The target is a DUF1934 domain-containing protein from Oscillospiraceae.

Target sequence: MKTEQENCTVAVRGIQRVEGDEDVVELVTGGRFTVHSGRWLIRYEESDDTGYGGCHTSLRFDPEKGQVILLRTGAVHSQLIVEEGKRHQCTYDTGCGTIILGVNGSRIAADLDEQGGTLEFHYSLDVNTALVSENDVYITVIPR

Starting binder sequence: MEVVKRSERTLLRRYSRRNGEITPRKPTANYLIASVTLGGPKGFLEEAREYIKNMSDEEFEKLVEDLRKKFGDTDFVKRLIEKFRKVREE

Modelled complex:
């Protein structure tokens, strides 16, 4: 697979809370930022140290739907649909079999234009509606 | 528990905390599942290995019961428990 030309710097901060404990991942790397018909794409290469080495992460943000699709492709394939006020089921391969995760979107906020800006989105994960984690993601896009 | 990596194009910082302080995480059923989405399938297995290997027998049996309570006695849970038992026998 061929990487598209990078045109920005992407700063990502992800926070995952489980039973009062937080895991934090902060990544600053090169990426691609585009818009088409009012829908935004932010794409970047994952680091070997994030656990998604050999993957790209794509964030497709649709402000009309209040929806972010978080897609990982390459060595690992996964898709999470985060939509304000809605629950989406995602089938996820754990390496020991598949599980079904409920992805419950809460708040999505953005301040984006062709000069970049910010996107944040918030969701919880459940199994059979039993809470597993709460997640916050903060994205800053800085054009080159 | 804190990882900082820097290269010409990438800065990565990763850590875990409780009440604002950096702290090791405990391997609960929820933590193991959440870590799959944070660190992917490879990260999940690598993160779990050290905790599972070093647990007491009592702690391990409690984890097994919590997994069964959370997910039921499904094929996924059976395979996961079998994998963890093999890790402890190493």

Nothing here is measured: all structures and effects on binding come from computational prediction.

The first mutant carries R9N, and its predicted hold on the target is neither tighter nor looser than that of the starting binder, which remains the parent. R9, in a binder loop, forms a salt bridge with target E6 and a hydrogen bond to target T29. The shorter, neutral asparagine makes neither, suggesting that these bonds are dispensable.

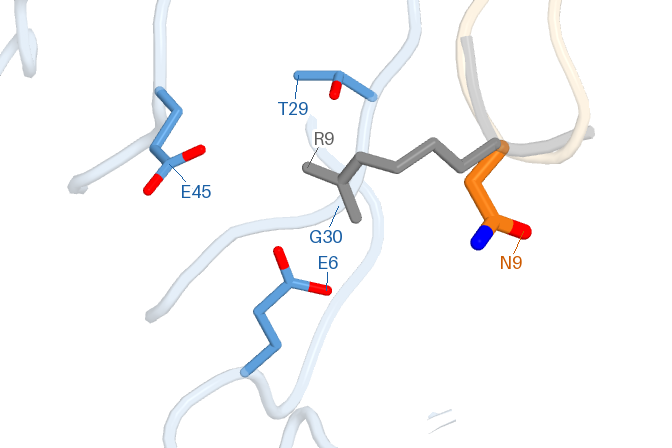
R9N near target E6, T29, G30 and E45, with the old side chain in gray, the new one in orange and target residues in blue. The close-ups each come from a single predicted structure, whose polar contacts are dashed; the description keeps to bonds found in a majority of the models.

Modelling places R79E level with the parent, which is kept. R79, in the binder's fourth helix, only grazes target C96 and G97, and glutamate grazes C96 alone. With no charged partner on the target, the reversal of charge probably has little to disturb.

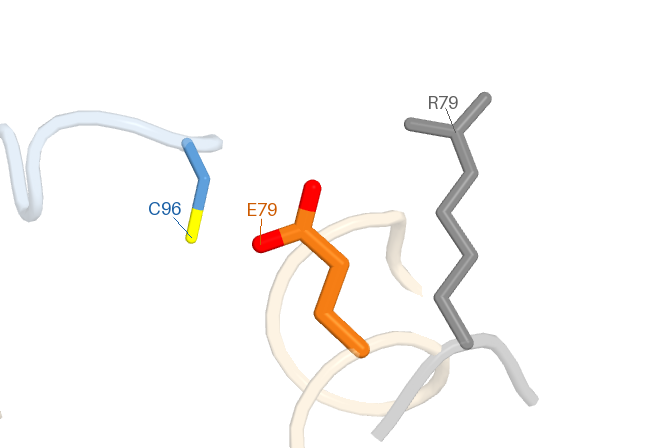
R79E near target C96, with the old binder laid onto the new pose.

G40I is predicted to preserve affinity and is not carried forward. The loop glycine lies lightly against target G51, Y52 and Y92, and isoleucine, despite its bulk, only brushes target Q16 and Y52. Binder G39 gains a backbone hydrogen bond to target Y52 while binder A34 and T37 lose theirs to target Q16, so gains and losses may cancel.

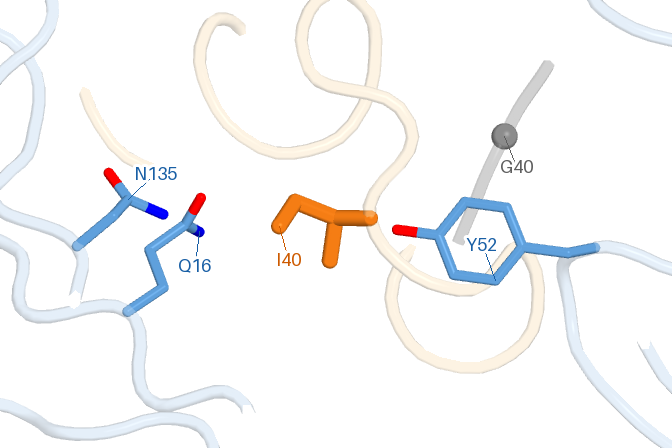
G40I near target Q16, Y52 and N135, with the old binder laid onto the new pose.

With R9E and R25M together, the modelled hold is looser, and the parent stays. E9 gives up the bonds to target E6 and T29. In another binder loop, M25 loses the salt bridge to target D23 and finds no stable contact. Both edits make the binder less positive against an acidic surface, a plausible cause that cannot be assigned to either alone.

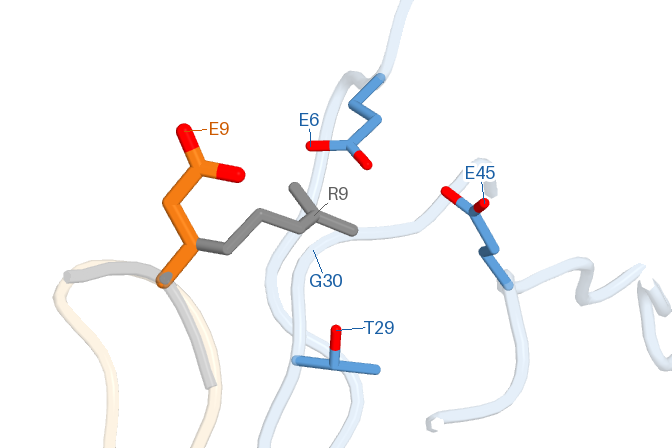
R9E near target E6, T29, G30 and E45.

The mutant combining K5R and G40S is computed to be on a par with the parent and is set aside. In the binder's first strand, R5 keeps the lysine's packing on target D49 and adds a salt bridge to it. S40 hardly reaches target G51. Lost backbone hydrogen bonds from binder A34 and T37 to target Q16 and Y52 may offset the new bridge.

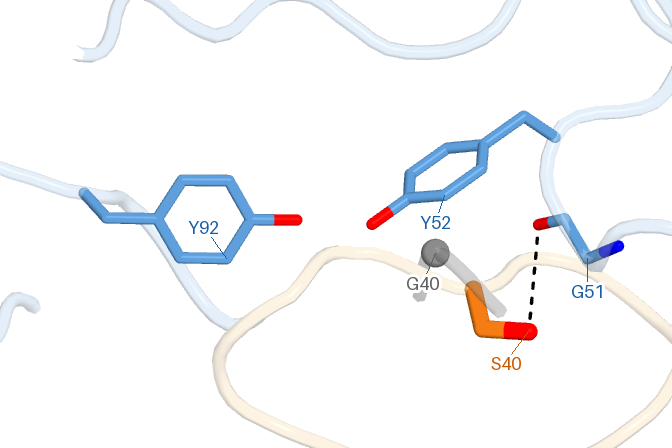
G40S near target G51, Y52 and Y92.

I33Y with T37S, both in the binder's first helix, is expected to leave affinity about the same, and neither is retained. Y33 extends the isoleucine's packing on target V132 to V127. S37 loses the threonine's hydrogen bonds to target Q16 and Y52 and its packing on target L125, so one edit may repay what the other costs.

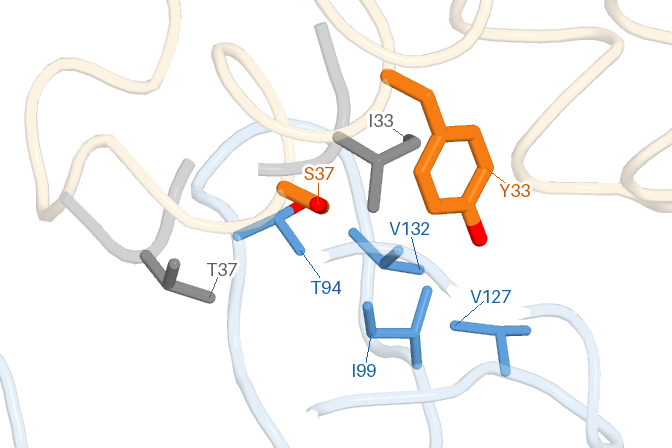
T37S and I33Y near target T94, I99, V127 and V132, with the old binder laid onto the new pose.

K5R paired with L38F gives a tighter predicted hold, and this mutant becomes the parent. R5 again bridges to target D49. In the loop after the binder's first helix, L38 packs on target Q16, D23 and V25, and phenylalanine also covers G14, I15 and V24. A flat ring suits the space that a glycine leaves on a sheet. Since K5R brought no gain alongside G40S, F38 is the likelier contributor, though it is not tested alone.

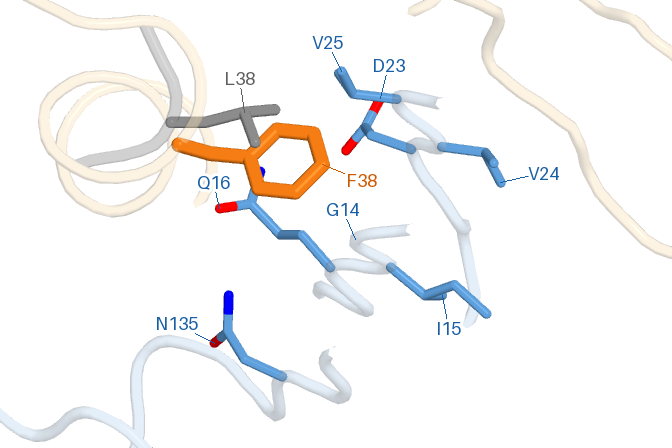
L38F against target G14, I15, Q16, D23, V24, V25 and N135.

Prediction puts R14F below the parent, and it is dropped. R14, in the binder's second strand, packs on target V25 and donates a hydrogen bond to the backbone of target D49. Phenylalanine keeps the packing but cannot make that bond, and it rests against target D23, whose carboxylate probably favors a cationic neighbor.

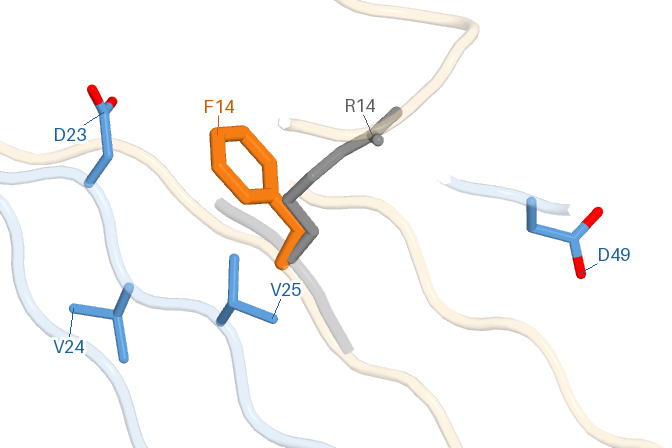
R14F near target D23, V24, V25 and D49.

R25N with L80A is predicted to reduce affinity, so the parent is unchanged. In this parent, R25 bridges to target D21 and D23 and hydrogen-bonds to the backbone of target V18, whereas asparagine scarcely reaches the two acids. In the fourth helix, A80 loses most of the leucine's contact with target C96. Either loss could be responsible.

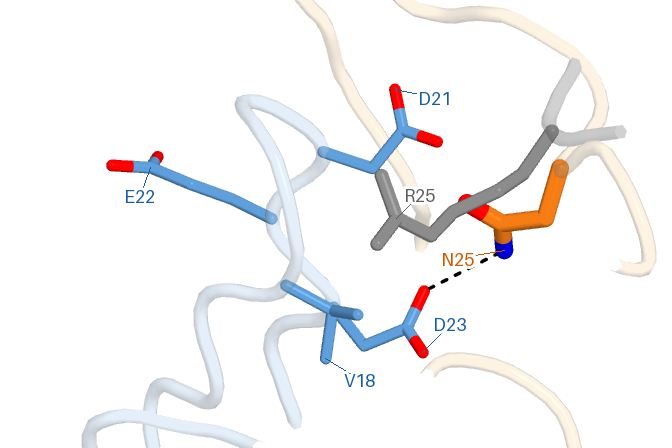
R25N near target V18, D21, E22 and D23.

The next edit is T37W; the computed hold is looser, and it is discarded. Tryptophan keeps the threonine's contacts with target Y52, Y92 and L125, adds packing on target L70, R72 and L80, and hydrogen-bonds to target Y123. These richer contacts do not explain the result, although so large a ring may be hard to accommodate.

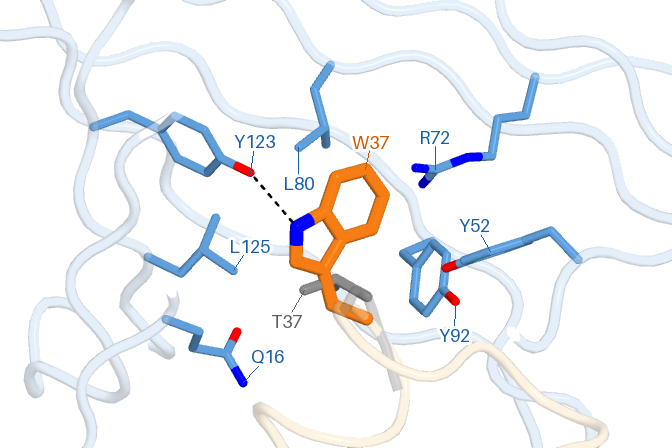
T37W among target Q16, Y52, R72, L80, Y92, Y123 and L125.

Modelling ranks Y31N with G39F above the parent, and both edits are carried forward. In the first helix, Y31 only skims target Q16, V18 and D23, while the smaller asparagine settles against V18. The loop residue G39 makes slight contact with target T50, G51 and Y52, and phenylalanine instead packs on target D23. Closer packing at either position may account for the gain.

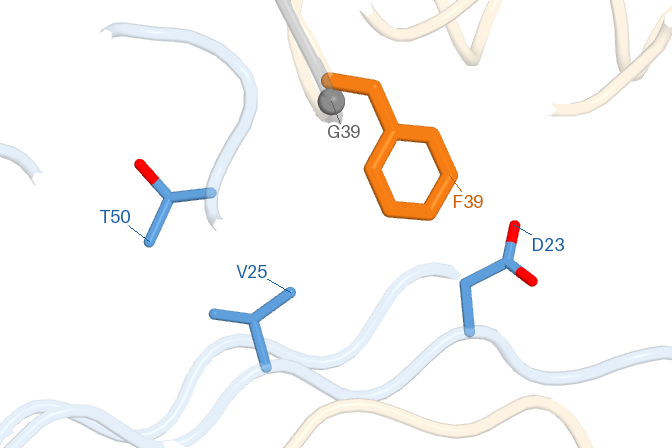
G39F near target D23, V25 and T50.

T10S with F38W is predicted to maintain affinity, and the parent is retained. S10, in the second strand, packs on target T29, which the threonine touches only lightly. W38 stays on target G14 and Q16, hydrogen-bonds to Q16 and reaches V137, but leaves I15, D23, V24 and V25. A larger aromatic ring seems tolerated, with no evident advantage.

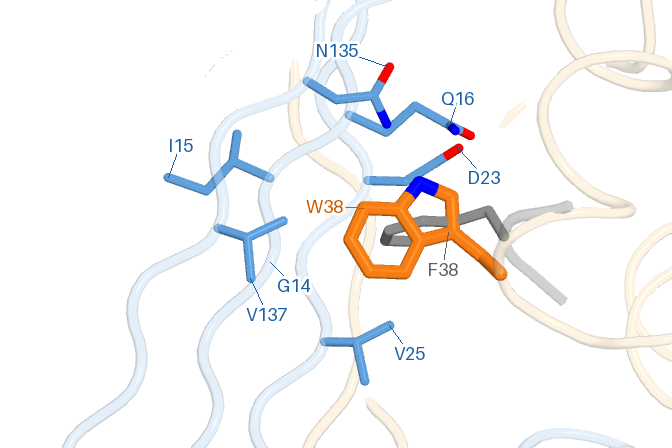
F38W near target G14, I15, Q16, D23, V25, N135 and V137.

For R9T with S16Y, the expected hold is looser, and the mutant is set aside. T9 loses the bonds to target E6 and T29. In the second strand, Y16 trades the serine's hydrogen bond to target D23 for one to E26, along with packing and backbone pairing at V24. Because R9N lost the same bonds without penalty, suspicion falls on this shift in strand contacts, but the edits are not separated.

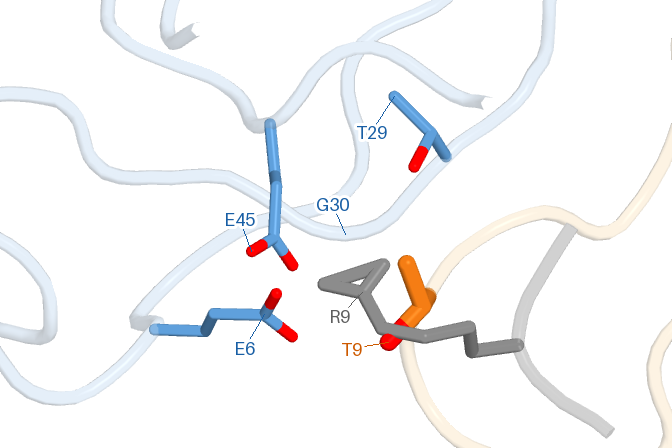
R9T near target E6, T29, G30 and E45.

F38K falls below the parent in the predictions and is not kept. Lysine hydrogen-bonds to the backbone of target G14 and still packs on Q16 and V25, but covers much less of the sheet. As the only edit, it suggests that a broad nonpolar face serves this site better than a slender, charged chain.

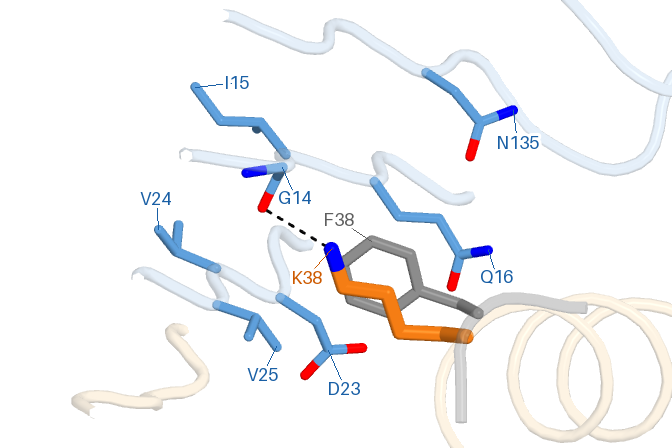
F38K near target G14, I15, Q16, D23, V24, V25 and N135.

R9P with R25Q is predicted to reduce affinity sharply, and the parent stands. P9 packs on target T29, E46 and S47 in place of the arginine's polar bonds, and Q25 reduces the salt bridge with target D23 to a hydrogen bond. Backbone pairing with target V28 moves from binder L11 to T10, and binder R5 leaves target D49. Proline may be forcing the strand out of register, though the R25 edit could contribute.

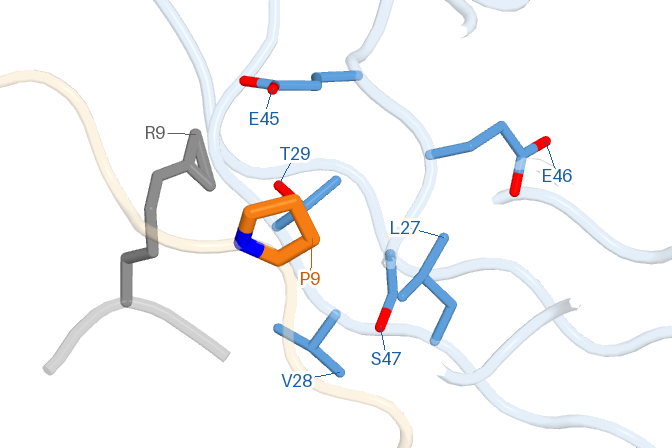
R9P near target L27, V28, T29, E45, E46 and S47, with the old binder laid onto the new pose.

With R18K and F39I, the modelled hold is essentially unchanged, and neither edit is adopted. The loop residue K18 still packs on target D21 but loses the arginine's salt bridge to it and the hydrogen bond to the target E19 backbone. I39 leaves target D23 and only grazes V25 and T50 to Y52. Neither that bridge nor the ring at position 39 appears essential in this parent.

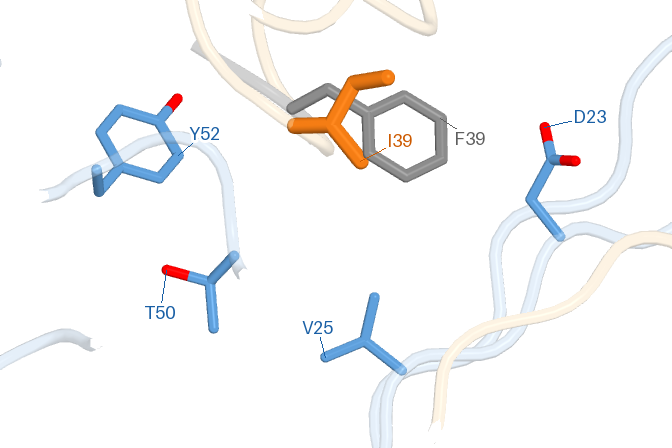
F39I near target D23, V25, T50 and Y52.

G40S alone is computed to rank above the parent and replaces it. Serine packs on target V25, where glycine only brushes target G51, Y52 and Y92. Binder R14 gains a salt bridge with target D23, binder T37 a backbone hydrogen bond to target R72, and binder I33 packing on target I99, while the R5 bridge to target D49 is lost. The same edit brought no gain earlier with K5R, so its benefit may depend on the changes made since, notably the neighboring F38 and F39.

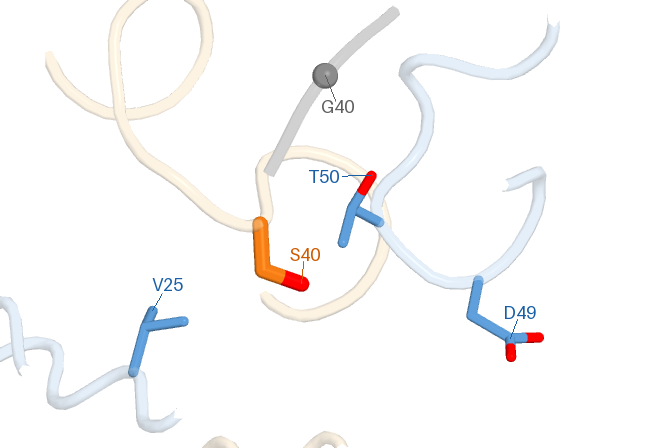
G40S near target V25, D49 and T50, with the old binder laid onto the new pose.

R9K with K42R is expected to preserve affinity, and the parent is kept. K9 retains the salt bridge with target E6 and adds one with E45, but loses hydrogen bonds to T29 and G30. In the second helix, R42 keeps the lysine's bonds to the backbone of target D48 and T50, and packs on D49 and T50 instead of G51. Both edits conserve charge, which fits the result.

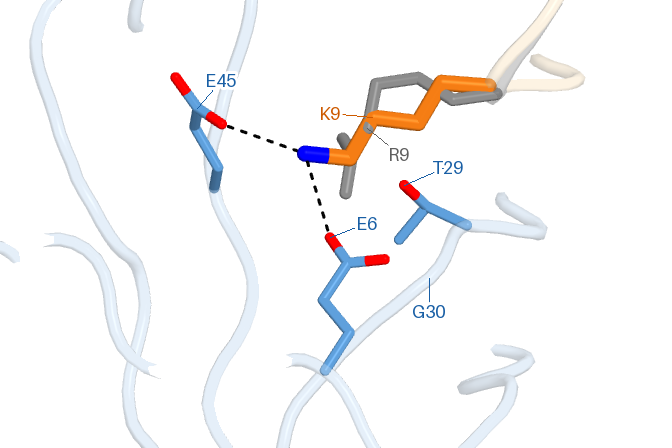
R9K near target E6, T29, G30 and E45.

R13H with S16G, both in the second strand, gives a looser predicted hold and is not carried forward. Binder R13 pairs with the backbone of target E26 and bridges to its side chain, whereas histidine contacts target D23 and V25 instead. G16 gains backbone pairing with target E22, which the serine hardly touches. The strand appears to slip, perhaps through loss of the E26 anchor or the flexibility of glycine.

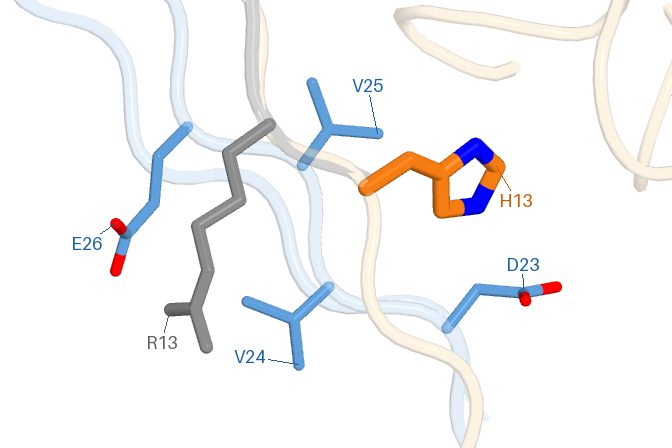
R13H near target D23, V24, V25 and E26.

The best design carries K5R, Y31N, L38F, G39F and G40S. It is predicted to bind far better than the starting binder, and its interface is modelled with confidence.

Final binder sequence: MEVVRRSERTLLRRYSRRNGEITPRKPTANNLIASVTFFSPKGFLEEAREYIKNMSDEEFEKLVEDLRKKFGDTDFVKRLIEKFRKVREE

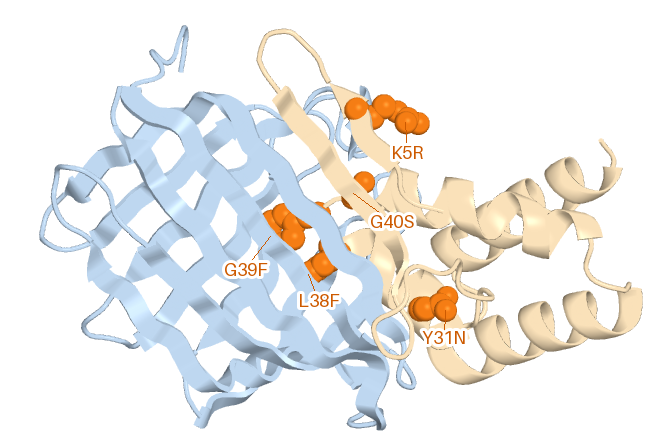
The final complex, with the target in pale blue, the binder in pale orange and side chains that differ from the start as orange spheres.

The predictions favor a binder strand that pairs through L11, R13, Y15 and R17 with target V28, E26, V24 and E22. Arginines suit this acidic edge: binder R13, R14 and R17 bridge to target E26, D23 and E22, and binder R25 lies against target D21 to D23. Every mutant replacing R13, R14 or R25 fares worse, although only R14 is changed alone. Binder positions 9, 18 and 79 are more forgiving.

Nonpolar packing completes the modelled interface. Binder position 38 favors an aromatic ring over target G14 and Q16. With the small S40 beside it on target V25, binder F39 reaches target V12, V25, L70 and V137, while binder I33, F71 and F76 cover the patch around target C96, I99, V127 and V132. The predictions argue against lysine at binder position 38, tryptophan at 37 and phenylalanine at 14, and more tentatively against proline at 9 and tyrosine or glycine at 16, which accompany shifts in strand pairing.